Interviewer: The site's most distinctive residue is an arginine on a helix, facing acidic side chains of an antibody Fv. The target is a DUF6894 domain-containing protein from Microvirga.

Its sequence is MPKYFFNIVLDGQSTLDGLGQPFPDEITARAHARHLTLLLADRCRDPMNSFVAVSGMDGRLIFKVAFQPSETQT

The starting Fv is VH: EVQLVQSGGDLVQPGGSLRLSCAVSGFTYDYDIMTWVRQAPGRGLEWVSLIYSTGKGKYADSVKGRFTISRDNSKNTLYLQMNSLRVEDTAVYYCARHALPFITGEFFAYWGQGTLVTVSS VL: DIQMTQSPSALSASVGDRVTITCQASQDIDEGLNWYQQKPGKAPKLLIYDAAILATGVPSRFSGGGSGTDFTFTISSLQPEDIATYYCHQLYYIPWTFGQGTKVELK

Designer: All structures and binding changes here are computed, not measured. Numbering is sequential along each chain. Antibody residues are marked heavy or light; unmarked ones, including that arginine, Arg34, are the target's.

Interviewer: Heavy Phe107 to Trp, light Glu31 to Asp and light Tyr93 to Gly leave predicted binding unchanged. True or false?

Designer: False; it weakens. The larger tryptophan adds Leu39 to the phenylalanine's contacts with His35 and Leu38. But light Asp31 keeps only its salt bridge to Arg34, and glycine gives up packing against Glu71 and Thr72. Those losses may outweigh the gain.

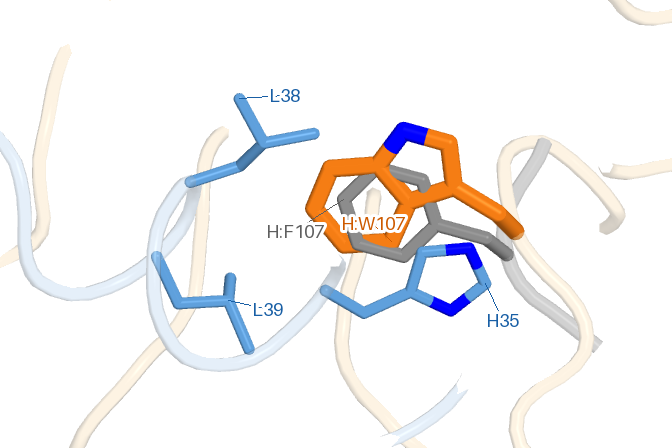
Heavy Phe107 to Trp beside His35, Leu38 and Leu39, with the old side chain gray, the new orange and target residues blue. Here and below, any dashes link polar atoms that lie close in one sampled model; only those that persist from model to model count as bonds in the text.

Interviewer: Do heavy Tyr52 to Leu, light Asp50 to Gly and light Ile53 to Tyr gain or lose predicted affinity?

Designer: They lose a great deal, and no reliable pose emerges. Light Asp50, in CDR-L2, normally pairs with Arg34 and hydrogen-bonds to His35. Glycine can do neither, making it a suspect.

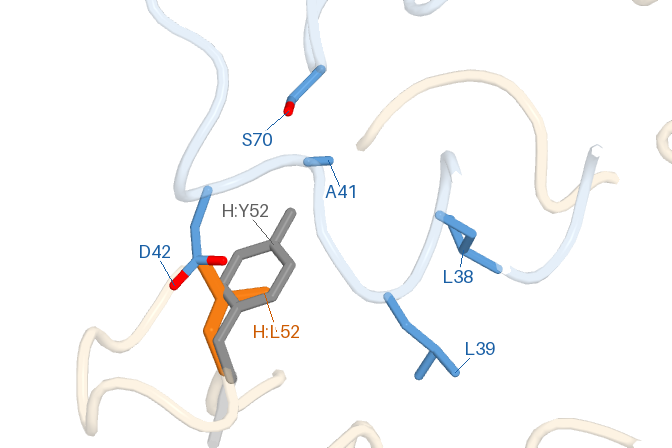
Heavy Tyr52 to Leu near Ala41 and Asp42, overlaid on the earlier pose.

Interviewer: How would you label heavy Thr54 to Val, heavy Gly105 to Ala and light Ile53 to Val?

Designer: A large predicted loss, with placement uncertain. Valine resembles threonine in shape but lacks the hydroxyl that can bond to Asp42, which may matter.

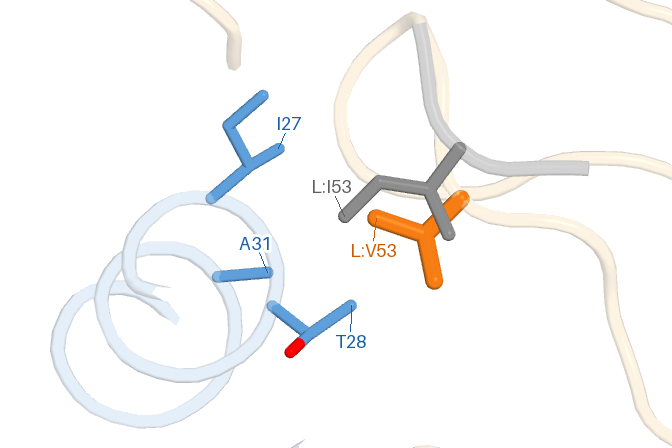
Light Ile53 to Val near Ile27, Thr28 and Ala31.

Interviewer: Would you keep heavy Phe107 to Leu, light Asp50 to Thr and light Tyr93 to Ala?

Designer: Drop them; predicted binding suffers badly, with no dependable pose. The mutant removes a charge facing Arg34 and rings that rest on the helix and the tail, so blame is hard to assign.

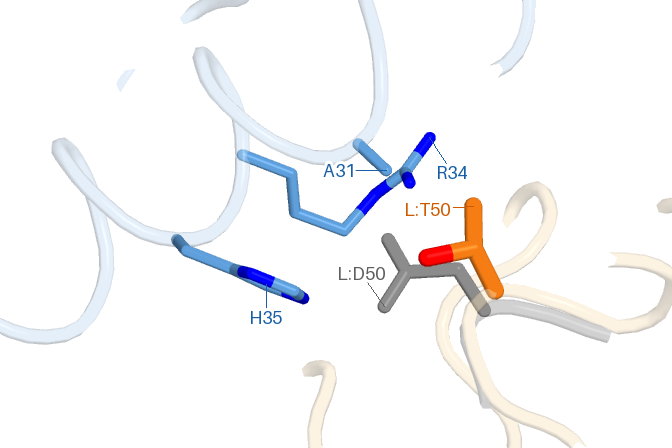
Light Asp50 to Thr near Ala31, Arg34 and His35, overlaid on the earlier pose.

Interviewer: Gain, loss or no change from heavy Ile33 to Val, heavy Thr54 to Tyr and light Glu31 to Asn?

Designer: A large predicted loss, and the pose is unresolved. Possibly valine reaches Leu38 and Leu39 less well, tyrosine crowds Asp42, or neutral asparagine holds Arg34 poorly.

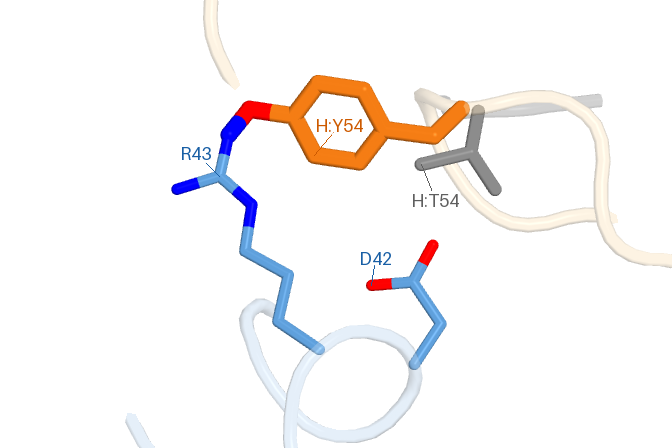
Heavy Thr54 to Tyr near Asp42 and Arg43.

Interviewer: What happens with heavy Phe102 to Tyr, light Tyr49 to Arg and light Tyr92 to Arg?

Designer: Predicted affinity holds steady, and the working design stays. Light Arg92 keeps the packing against Gln68 and adds hydrogen bonds to it and the Pro69 backbone. That may offset light Arg49 only grazing His35, where tyrosine packs.

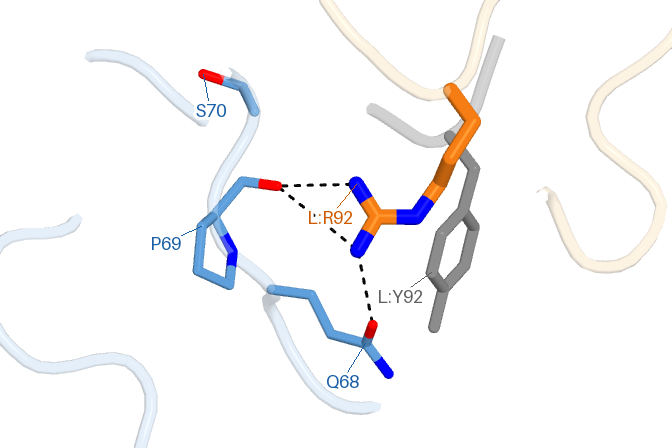
Light Tyr92 to Arg beside Gln68, Pro69 and Ser70.

Interviewer: Heavy Leu100 to His, light Leu91 to Thr and light Trp96 to Leu bind about like the working design. True?

Designer: False; predicted binding is far worse, without a trustworthy pose. Heavy Leu100, in CDR-H3, nestles among His32, His35, Leu36 and Leu39, where a polar ring may fit poorly. Light Trp96's cover over Leu38 probably shrinks too.

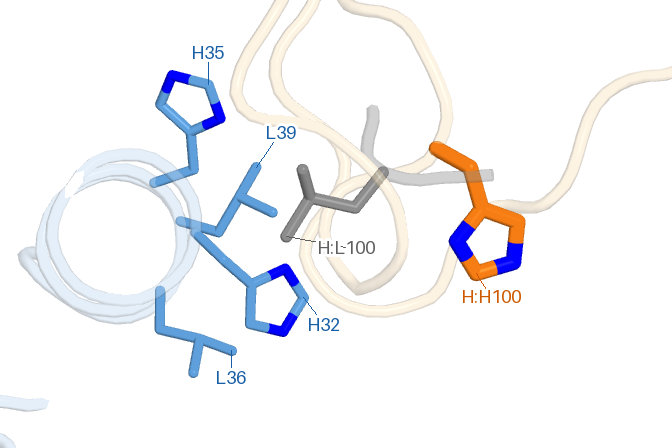
Heavy Leu100 to His among His32, His35, Leu36 and Leu39, overlaid on the earlier pose.

Interviewer: Explain how heavy Leu100 to Ser, heavy Phe107 to Val and light Asp50 to Gly affect affinity.

Designer: It is predicted to drop sharply. Serine only skims Leu36 and Leu39, valine loses Leu38, and glycine forfeits the bonds to Arg34 and His35. The antibody shifts, plausibly because these small residues leave the helix poorly gripped.

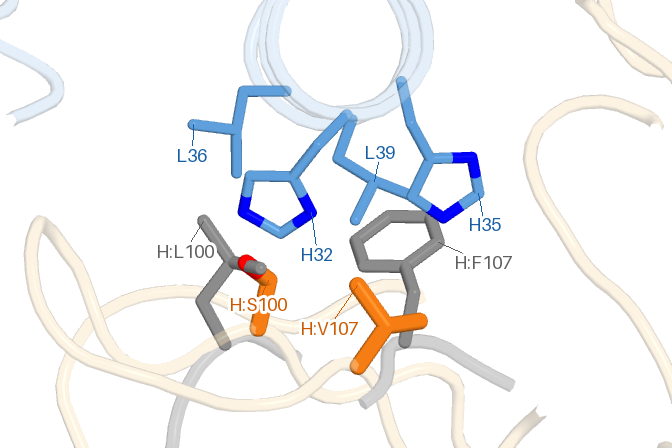
Heavy Leu100 to Ser and Phe107 to Val near His32, His35, Leu36 and Leu39, with the old binder overlaid on the new pose.

Interviewer: Your label for heavy Gly105 to Thr, light Asp50 to Tyr and light Trp96 to Met?

Designer: A large computed loss. Light Tyr50 packs broadly, reaching Phe23 and His32, but has no salt bridge to Arg34. The pose moves, and heavy Leu100 leaves His35. Extra surface seems a poor trade for that charge.

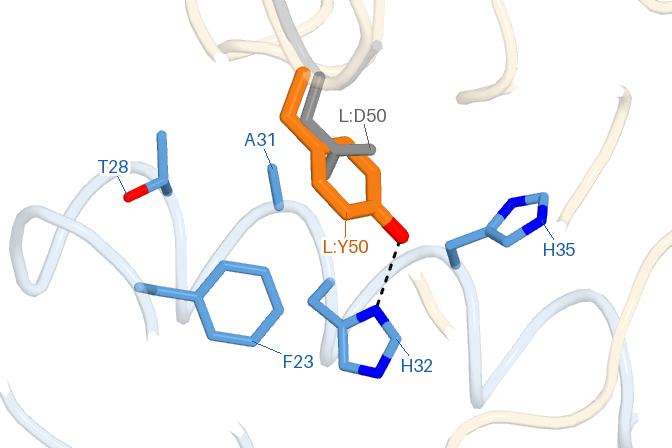
Light Asp50 to Tyr near Phe23, Ala31, His32 and His35, with the old binder overlaid on the new pose.

Interviewer: Keep or drop heavy Asp32 to Glu, heavy Phe107 to His and light Tyr93 to Asp?

Designer: Drop them; predicted binding is much weaker and placement unclear. Histidine is a more polar partner for Leu38, and the new aspartate may repel Glu71.

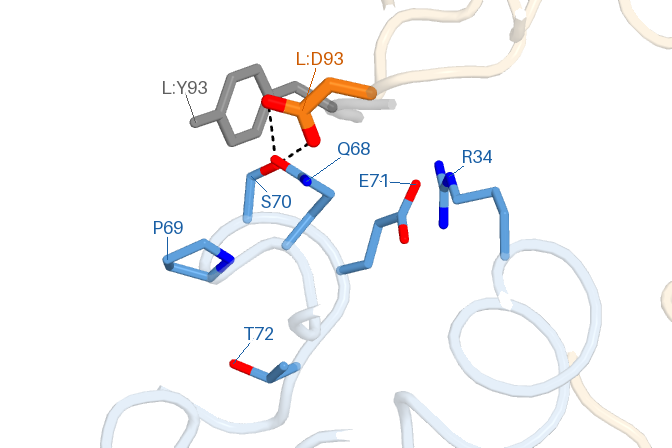
Light Tyr93 to Asp near Ser70, Glu71 and Thr72.

Interviewer: Any change from light Ile53 to Val, light Tyr92 to Gln and light Tyr93 to Ser?

Designer: A large predicted loss. Glutamine gains a hydrogen bond to Arg34, but valine loses Ile27 and serine loses Thr72. Light Ile94's backbone bond to Ser70 also goes, suggesting a looser hold on the tail.

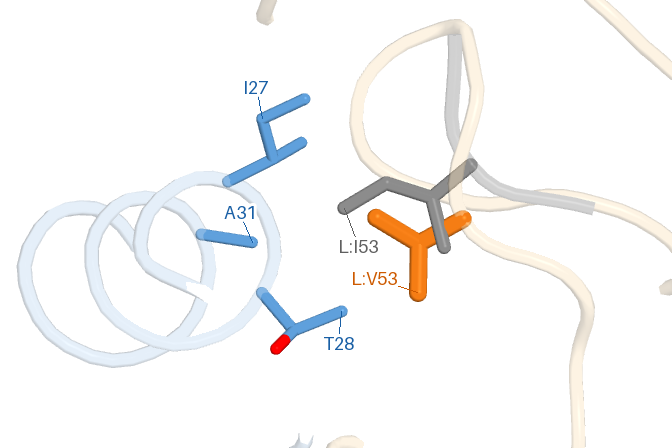
Light Ile53 to Val beside Ile27, Thr28 and Ala31.

Interviewer: What do heavy Ser53 to Glu, heavy His98 to Tyr and heavy Pro101 to Asn do?

Designer: Predicted affinity barely moves, so none carries forward. Serine's hydrogen bond to Arg43 disappears, and glutamate forms no lasting salt bridge in its place. The other positions hardly engage the target before or after.

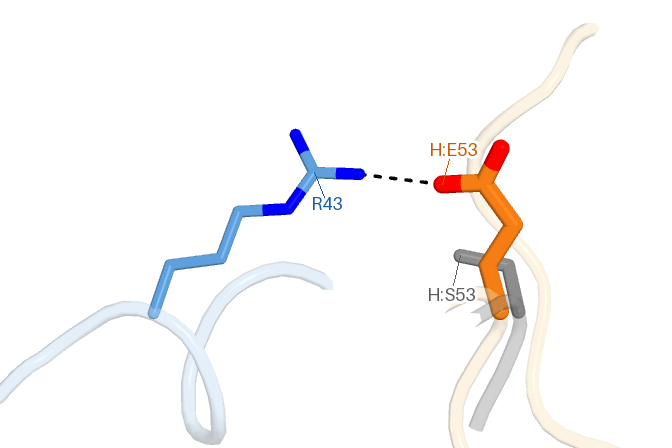
Heavy Ser53 to Glu near Arg43.

Interviewer: Heavy Phe102 to Leu, heavy Phe107 to Trp and light Leu91 to Asp make no difference. True or false?

Designer: False; predicted binding is far better, and this becomes the working design. Light position 91, in CDR-L3, goes from brushing Leu38 to a salt bridge with Arg34, while light Asp30 and Glu31 lose theirs. Tryptophan again reaches Leu39, and the backbones of heavy Leu102 and Ile103 bond to Gln21. Tryptophan also appears in a weaker mutant, so the credit belongs to the combination.

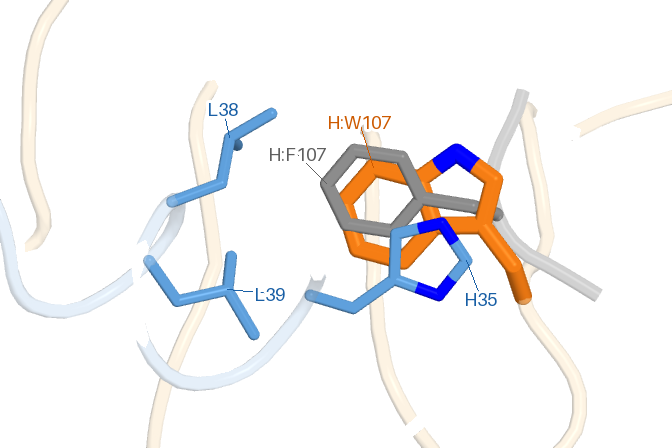
Heavy Phe107 to Trp against His35, Leu38 and Leu39.

Interviewer: Do heavy Asp32 to Gly, heavy Ser53 to Glu and light Ala52 to Val gain or lose affinity?

Designer: They gain predicted affinity and join the working design. Light Val52 grazes Ile27, and light Ile53 regains its packing there. But glycine hardly meets Leu39 and glutamate again drops the Arg43 bond, so contacts explain little.

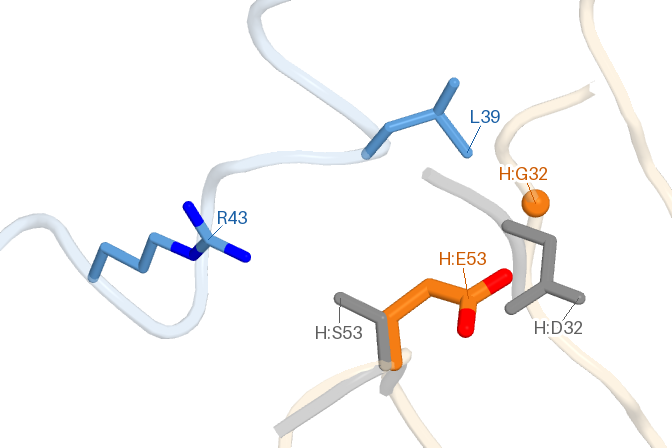
Heavy Ser53 to Glu and Asp32 to Gly near Leu39 and Arg43.

Interviewer: How do you label heavy Trp107 to Tyr, light Ile53 to Val and light Tyr92 to Gln?

Designer: A large predicted loss. Tyrosine retains His35 but not Leu38 or Leu39, valine slackens against Ile27 and Thr28, and glutamine trades Gln68 for Arg34. Light Asp91 and Trp96 also leave Leu38, so lost hydrophobic packing may be responsible.

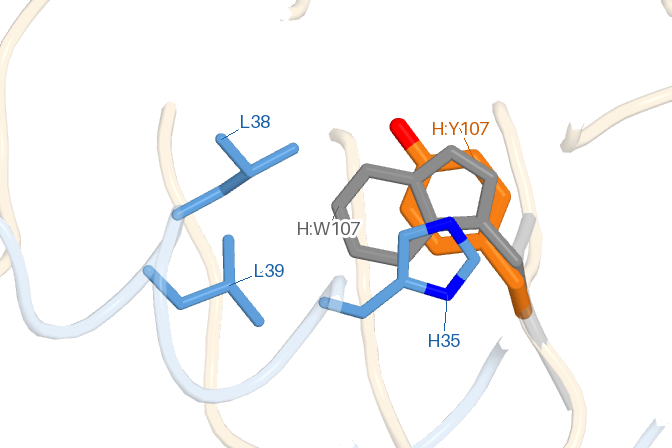
Heavy Trp107 to Tyr near His35, Leu38 and Leu39.

Interviewer: Would you keep heavy Tyr31 to Trp, heavy Leu102 to Gln and light Tyr92 to Lys?

Designer: Drop them; predicted binding suffers. Heavy Tyr31, in CDR-H1, packs against Leu39 and Leu40 and now bonds to Arg43, whereas tryptophan makes no lasting contact. Lysine still lies against Gln68 but loses the hydrogen bond.

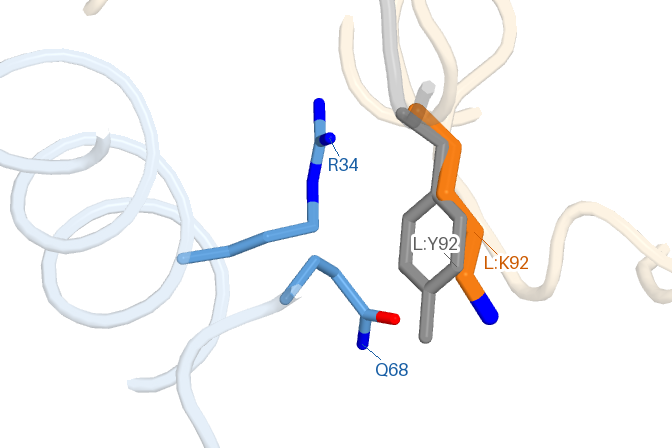
Light Tyr92 to Lys near Arg34 and Gln68.

Interviewer: Which design is best overall?

Designer: The one with heavy Gly32, Glu53, Leu102 and Trp107 and light Val52 and Asp91. It is predicted to bind far better than the start, with a confidently modelled interface.

Its sequence is VH: EVQLVQSGGDLVQPGGSLRLSCAVSGFTYDYGIMTWVRQAPGRGLEWVSLIYETGKGKYADSVKGRFTISRDNSKNTLYLQMNSLRVEDTAVYYCARHALPLITGEWFAYWGQGTLVTVSS VL: DIQMTQSPSALSASVGDRVTITCQASQDIDEGLNWYQQKPGKAPKLLIYDAVILATGVPSRFSGGGSGTDFTFTISSLQPEDIATYYCHQDYYIPWTFGQGTKVELK

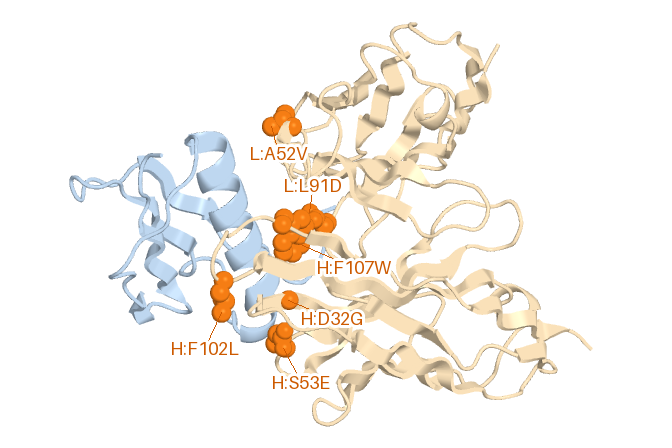
The final complex, with the target pale blue, the binder pale orange and changed side chains as orange spheres.

Interviewer: What does this target want from a binder?

Designer: The predictions favor carboxylates at light 50 and 91 facing Arg34, and hydrophobic cover over the helix from His32 to Leu39, supplied by heavy Leu100, heavy Trp107 and light Trp96. Around that core, they favor heavy Tyr31 against Leu39 and Leu40, heavy Thr54's hydroxyl at Asp42, light Ile53 against Ile27, and light Tyr93 on the tail. Light 92 suits a hydrogen-bonding partner for Gln68.

They argue against removing light Asp50's charge, putting smaller or more polar residues in the hydrophobic core, and trimming light Ile53 or Tyr93. Since substitutions always come in groups, each single-position preference remains an inference.